Designing a minibinder against a DUF3293 protein from Alcaligenes

A phenylalanine on one of the target's helices was the landmark of this site. It lay among small and hydrophobic side chains, with charged residues farther along the helix and a second phenylalanine on another helix.

The target, a DUF3293 domain-containing protein from Alcaligenes or possibly one domain of it: MSTQKDLPAALSHAFEKAIYRIHSPKGDMDVRIGQLNRPLNQLLEQENSRGAAILTACNPGAQICSRAFNDAVQESLLRDLQKLDLRWWPAVNLDPKGKWPDEPSLLVLDISLQQARWQARLFKQLAFVYIPLNGKPQLHQVQQRLPVSDQAASNSPVPF

The starting binder, 75 residues long: MLSEEEYEKFKKLFVEPTKELLPDMSPPEQEIRIEEWFDGFYEKFQEQGNDIPFTEEDKISFIESVAEEINLAAR

Modelled complex:
């Protein structure tokens, strides 16, 4: 009786199998759902980060957009992170099967799960990755409702 | 001078994906985001060799057109 499975199984599987490559200050790290990444965990501890998320504003709704549009919305996400005083490292989401293009993303340090979900929803992302300190990367699906059905309370979080 | 084809291409590449994003935002946030995304998109569009000269008046008119379409879609 699961009511939270709005994603097509193929998309959910693709997100689960993706390689989330982080370009950290100590070199590249490949994050995979369900697999503890000790080097990343050590860096998060060194940065006094309680956890992290992998977020992107690219390709809203899992629809491939032009590079110009993706760059514009990704800069918008970066401005949100600056307003929240959050640090980030560049990242890229990779499809090991090569069926999806590389997708620019960000590892965002010390962001809460609620903040990460809010940003992912704002940019109509179907899922995002959350990495608790000393935990395994988790895939979190984002509720994909018709915009009108959720607009009654307004989802305009002030990202300050 | 912008051709009608160039103008429609620009609206297609910017307006269509923008419509997917904006309905969940408040009207003040929508206004800020539309201009922010337009500026970023236009800069990258020009870097790709699409040198379509927009004046500030053209930009304002284009942003107003996008906002009007979104308001109609939100009805």
């Amino acid at each position: 009786m699961s009511t939270q499975k709005d994603l097509p199984a193929a998309l959910s599987h693709a997100f689960e199998k993706a390689i989330y490559r982080i370009h950290s200050p100590k070199g590249d790290m490949d994050v995979r759902i369900g697999q503890l990444n000790r080097p990343l965990n050590q860096l998060l501890e060194q940065e006094n980060s309680r956890g992290a998320a992998i977020l992107t504003a690219c390709n809203p709704g899992a629809q491939i957009c032009s590079r110009a549009f993706n760059d514009a919305v990704q800069e918008s996400l970066l401005r949100d992170l600056q307003k929240l005083d959050l640090r980030w490292w560049p990242a890229v989401n990779l499809d090991p099967k090569g069926k999806w293009p590389d997708e620019p993303s960000l590892l965002v340090l010390d962001i809460s799960l609620q903040q990460a979900r809010w940003q992912a929803r704002l940019f109509k992302q179907l899922a995002f990755v959350y990495i608790p300190l000393n935990g395994k990367p988790q895939l979190h699906q984002v509720q994909q409702r018709l915009p009108v059905s959720d607009q009654a309370a307004s989802n305009s979080p002030v990202p300050f | 001078m912008l051709s009608e084809e160039e103008y429609e291409k620009f609206k297609k590449l910017f307006v269509e994906p923008t419509k997917e994003l904006l309905p969940d935002m408040s009207p003040p946030e929508q206004e800020i985001r539309i201009e922010e995304w337009f500026d970023g998109f236009y800069e990258k569009f020009q870097e790709q060799g699409n040198d379509i000269p927009f004046t500030e008046e053209d930009k304002i008119s284009f942003i107003e057109s996008v906002a009007e379409e979104i308001n109609l879609a939100a009805r």

All structures and effects here are model predictions, plausible but untested by experiment.

Binder helix 1 and the following loop initially met target P60, F69 and L122 to K124, while helix 2 ran along the target helix from A68 to D80. Every mutation was made in the binder, starting from the best design so far, called the parent.

Design 1. E20D shortened a helix 1 residue that grazed target K124. W37L replaced a helix 2 tryptophan that packed on target V73, S76 and F123 and hydrogen-bonded to S76. The pair was predicted to improve binding greatly and was kept. The pose shifted: D20 packed on target K124, L37 on V73, and P23 on R121 and L122, while binder L22 gained a backbone hydrogen bond to target L122. E36 lost target S76, and L21 lost K124. The smaller leucine may have let the binder reseat, though neither mutation was tested alone.

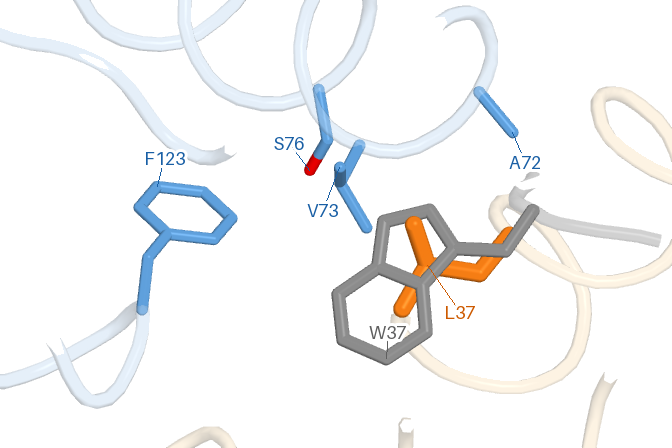
W37L beside target A72, V73, S76 and F123, with the old side chain gray, the new one orange and target residues blue. These views use one predicted model apiece and draw its polar contacts as dashes; a bond that most other predictions lack is treated as absent in the text.

Design 2. R33Q changed a helix 2 arginine that hydrogen-bonded to target S76 and formed a salt bridge with D80. A74L enlarged a helix 3 residue that brushed target R145. This design scored far below the parent, with no reliable pose. Glutamine cannot form a salt bridge, a plausible cost, but A74L may also have contributed.

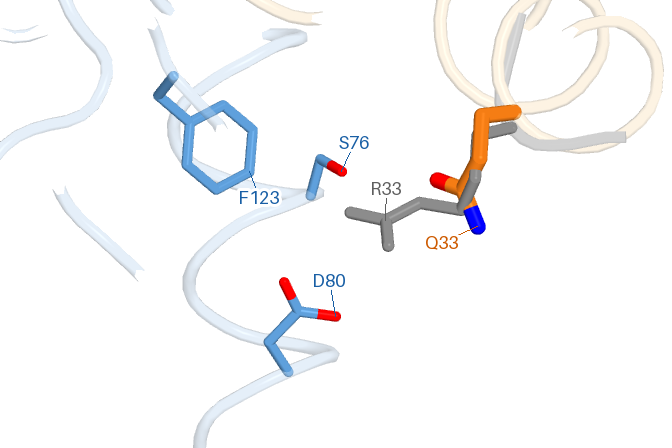
R33Q near target S76, D80 and F123, with the designs superimposed.

Design 3. P23K replaced the helix 1 proline resting on target R121 and L122, and R33T replaced the partner of target S76 and D80. Predicted binding was severely impaired, and the model could not place the binder with confidence. Threonine lacks arginine's reach and charge, and the lysine may have been repelled by target R121.

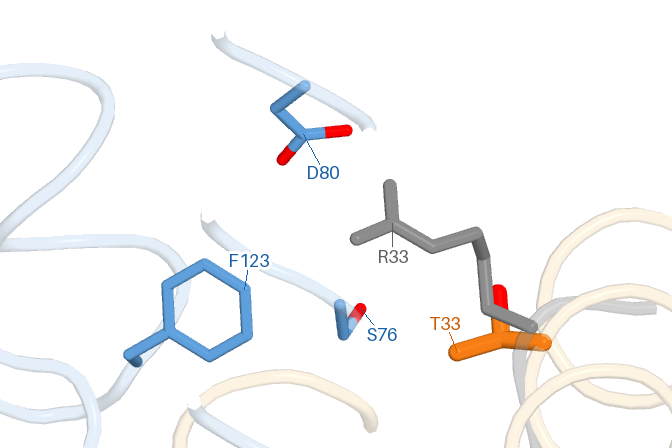
R33T near target S76, D80 and F123, with the designs superimposed.

Design 4. G40A and Q48E both lay in helix 2. G40 had only skimmed target A72, while Q48 packed on target R67 and A68 and hydrogen-bonded to the A68 backbone. The design scored above the parent and took its place. A40 now packed on target A72, and E48 kept both A68 contacts but not the packing on R67. Alanine's methyl group probably filled a small gap and steadied the helix, although the glutamate's share was unresolved.

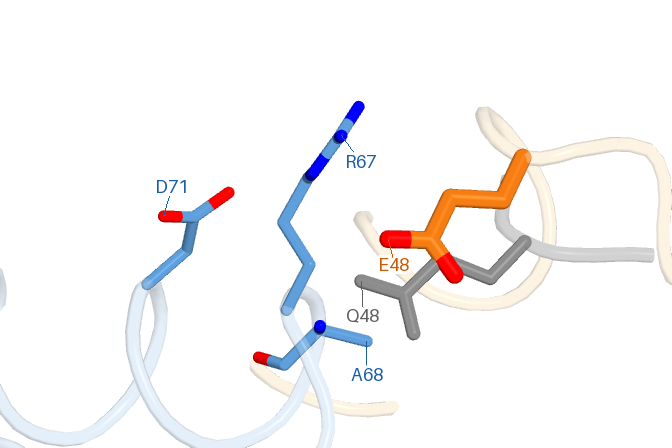
Q48E beside target R67, A68 and D71.

Design 5. F41L shrank the helix 2 residue packed on target A68 and F69. It came with A74L, at a position now without steady target contact. Together they were predicted to impair binding badly, and the pose became uncertain. Leucine may have covered target F69 less well than an aromatic ring, but A74L confounded the comparison.

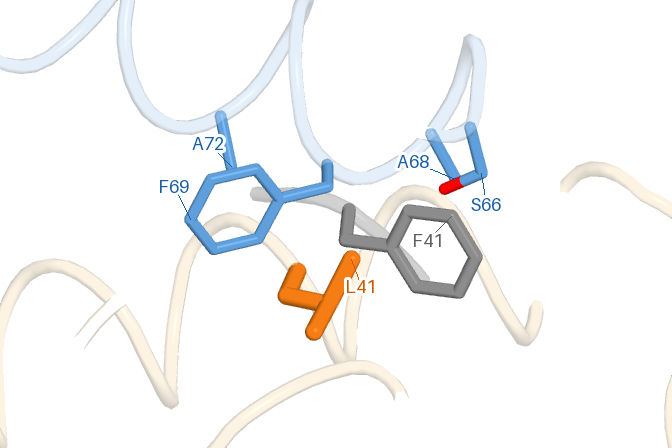
F41L beside target S66, A68, F69 and A72.

Design 6. E36H changed a helix 2 glutamate in light contact with target R79, and A74L again enlarged a residue clear of the target. The result scored far below the parent. The pose moved, yet H36 still grazed target R79 and L74 made no steady contact, so the contacts explained little. Losing a negative charge near the arginine could have mattered, as could a disturbance of the binder's fold by L74.

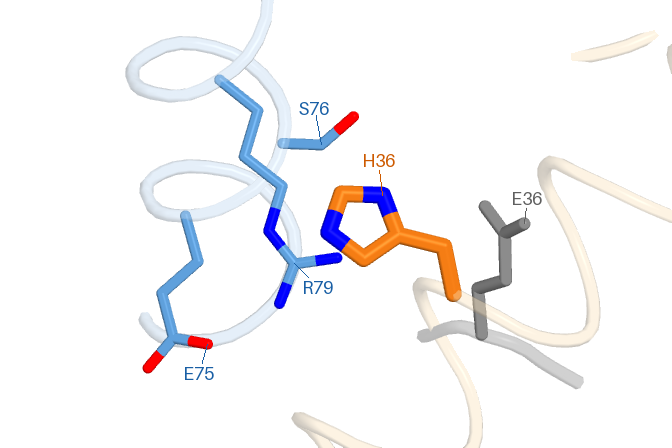
E36H beside target E75, S76 and R79.

Design 7. E16Q neutralized a helix 1 residue with no lasting target contact, and F41L again altered the ring against target A68 and F69. The model predicted a large impairment of binding and settled on no dependable pose. This second loss with F41L, under a different partner, made the missing ring the likelier cause.

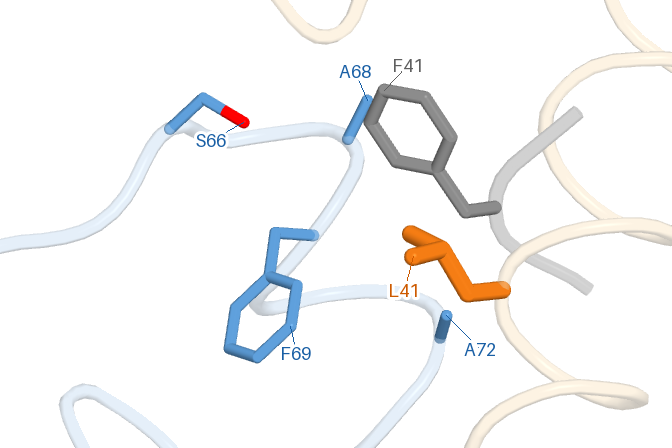
F41L with target S66, A68, F69 and A72.

Design 8. P17K replaced a helix 1 proline packed on target F69, and K44R replaced a helix 2 lysine lying on target A68 and D71. The design scored far below the parent and had no trustworthy pose. A long, charged lysine seemed a poor substitute against the phenyl ring, though the bulkier head of R44 could not be excluded.

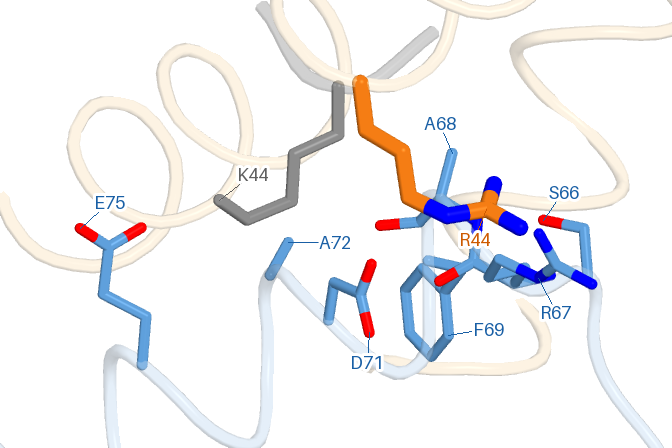
K44R along target S66 to F69, D71, A72 and E75, with the designs superimposed.

Design 9. D24M changed a loop aspartate that formed a salt bridge with target R121, and R33V changed the arginine bound to target S76 and D80. Binding was predicted to be heavily impaired, and the binder's placement was unresolved. Hydrophobic side chains could sustain neither charge pair, which probably explained the loss.

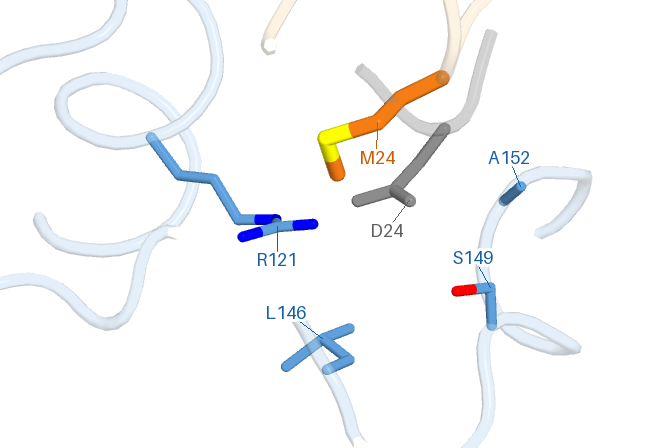
D24M near target R121, L146, S149 and A152, with the designs superimposed.

Design 10. L21F enlarged the helix 1 leucine packed on target P60 and F123. E48Q restored the starting residue where glutamate had packed on and hydrogen-bonded to target A68. The pair scored far below the parent. F21 added target V73 and K124 to its contacts and binder T18 reached target F69, while Q48 packed on A68 without the hydrogen bond. The ring may have been too bulky despite its wider contact, or the lost bond may have counted.

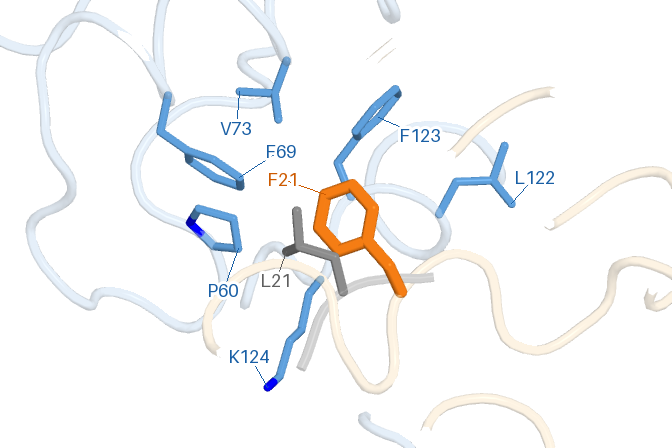
L21F among target P60, F69, V73, L122, F123 and K124.

Design 11. P23I replaced the proline on target R121 and L122, and L37W returned tryptophan to the position on target V73. A large impairment of binding was predicted. W37 regained target S76, hydrogen bond included, while I23 had no steady contact. Binder L21 gained target F69 and K124, and D24 replaced D20 as K124's salt-bridge partner. Binder F14 left target F69, and L22 lost its backbone bond to target L122. As in design 1, tryptophan went with the lower score, suggesting that its bulk cost more than its hydrogen bond returned.

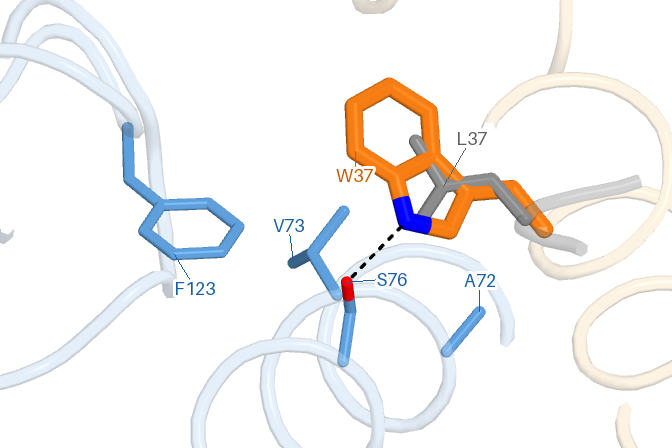
L37W beside target A72, V73, S76 and F123.

Design 12. R33F replaced the arginine that reached target S76 and D80, and F41M replaced the ring on target A68 and F69. This design fell far below the parent in score, without a credible pose. Phenylalanine offered nothing to the polar pair, and flexible methionine may have matched target F69 poorly. Either could have sufficed.

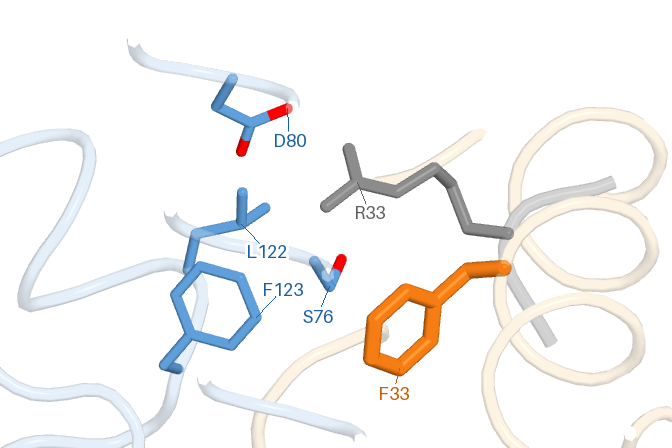
R33F near target S76, D80, L122 and F123, with the designs superimposed.

Design 13. L21F, at the contact with target P60 and F123, was paired with E48V, at the contact with target A68. The mutations were predicted to impair binding sharply. F21 additionally reached target V73, T18 again met target F69, and V48 made no steady contact. Both L21F designs had also lost the hydrogen bond from binder position 48, so crowding and the missing bond remained competing explanations.

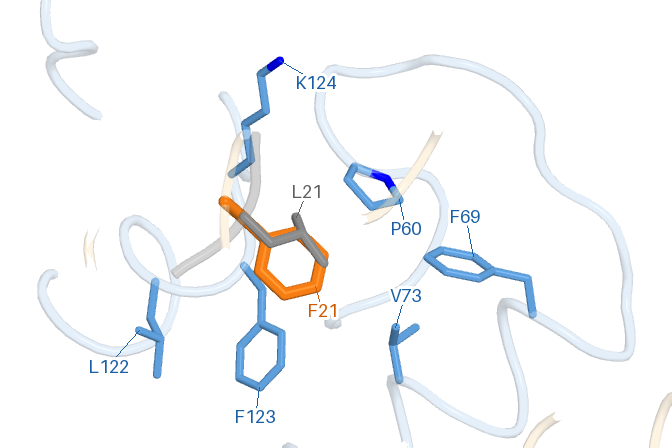
L21F with target P60, F69, V73, L122, F123 and K124.

Design 14. P23I, at the contact with target R121 and L122, was combined with I34A, at a helix 2 position with no steady target contact. The design scored above the parent and was carried forward. I23 only brushed target K124, and A34 remained out of contact. Binder L37 gained target A72, and D24 took over the K124 salt bridge from D20. The contact of F14 with target F69 and the backbone bond of L22 were lost. Since those losses also occurred in design 11, they were unlikely to explain its drop alone. Here the smaller A34 may have let helix 2 settle closer, but the contacts gave no clear cause.

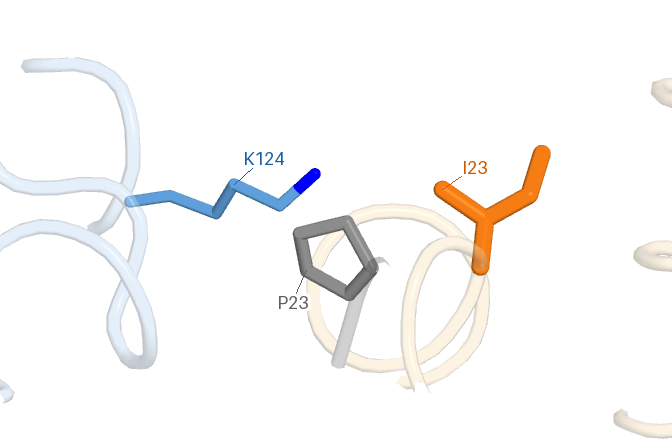
P23I near target K124, with the designs superimposed.

Design 15. L13E put a charge on a helix 1 residue that skimmed target S66 and F69. E36F replaced a glutamate that now packed on target R79 and formed a salt bridge with it. Predicted binding was greatly impaired, and no convincing pose emerged. Losing the charge pair and placing a carboxylate beside target F69 were both plausible penalties.

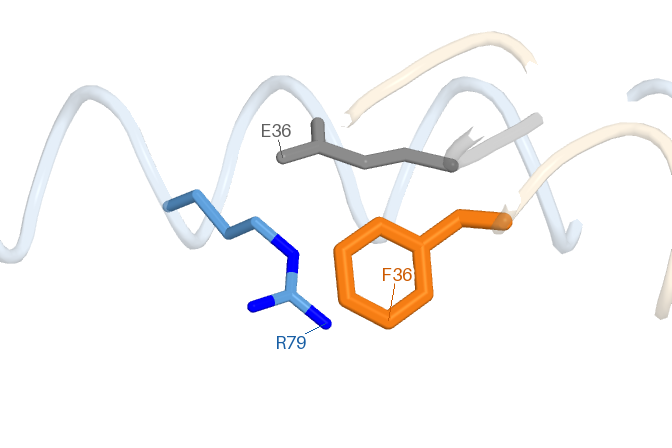
E36F beside target R79.

Design 16. D20E lengthened the residue grazing target K124, and R33Q again changed the partner of target S76 and D80. The design scored below the parent. E20 packed on target P60, while Q33 held no steady contact and M25 lost target L122. Binder P17 gained target C65, L37 gained F69, and K44 formed a salt bridge with target E75. These gains apparently did not repay the losses, most likely those of the arginine. The drop was milder than in design 2, but both the parent and the partner mutation differed.

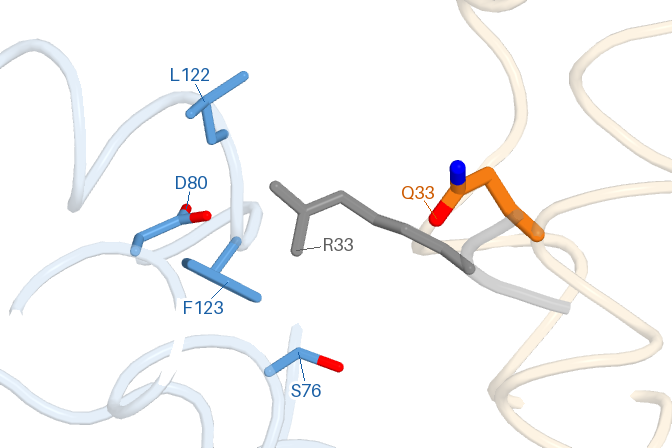
R33Q beside target S76, D80, L122 and F123.

Design 14 was the best overall. It carried E20D, P23I, I34A, W37L, G40A and Q48E, scored far above the starting binder and had a confidently predicted interface.

Its sequence: MLSEEEYEKFKKLFVEPTKDLLIDMSPPEQEIRAEELFDAFYEKFQEEGNDIPFTEEDKISFIESVAEEINLAAR

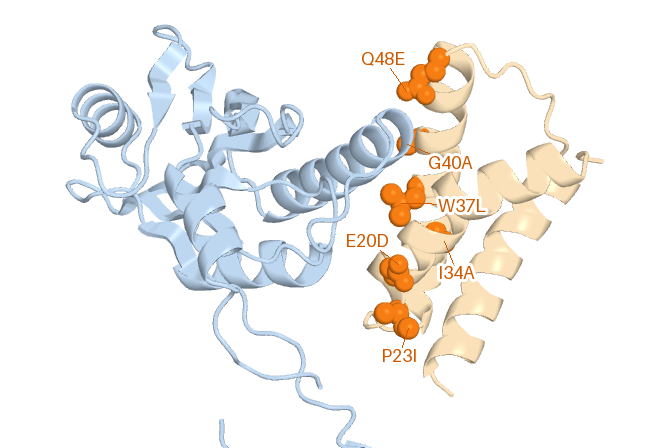
The final complex, with the target pale blue, the binder pale orange and side chains that differ from the start as orange spheres.

The predictions favored a closely fitted hydrophobic core bordered by charge pairs, with the caveat that mutations always came in twos. In the core, they favored binder F41 and P17 on target F69, and medium-sized L21 on target P60 and F123, with M25 on target L122 and K44 along target A68 and D71. Compact L37 and A40 suited the surface formed by target A72 and V73.

At the border, the clearest preference was for arginine at binder position 33, reaching target S76 and D80, since every design that replaced it scored lower. Acidic side chains were favored at binder 36 for target R79 and at 24 for target K124 or R121, and more tentatively at 48.

The predictions argued against large rings at binder 21 and 37, loss of the ring at 41, new charges beside target F69, and leucine at binder 74. Extra contacts alone did not signal better predicted binding.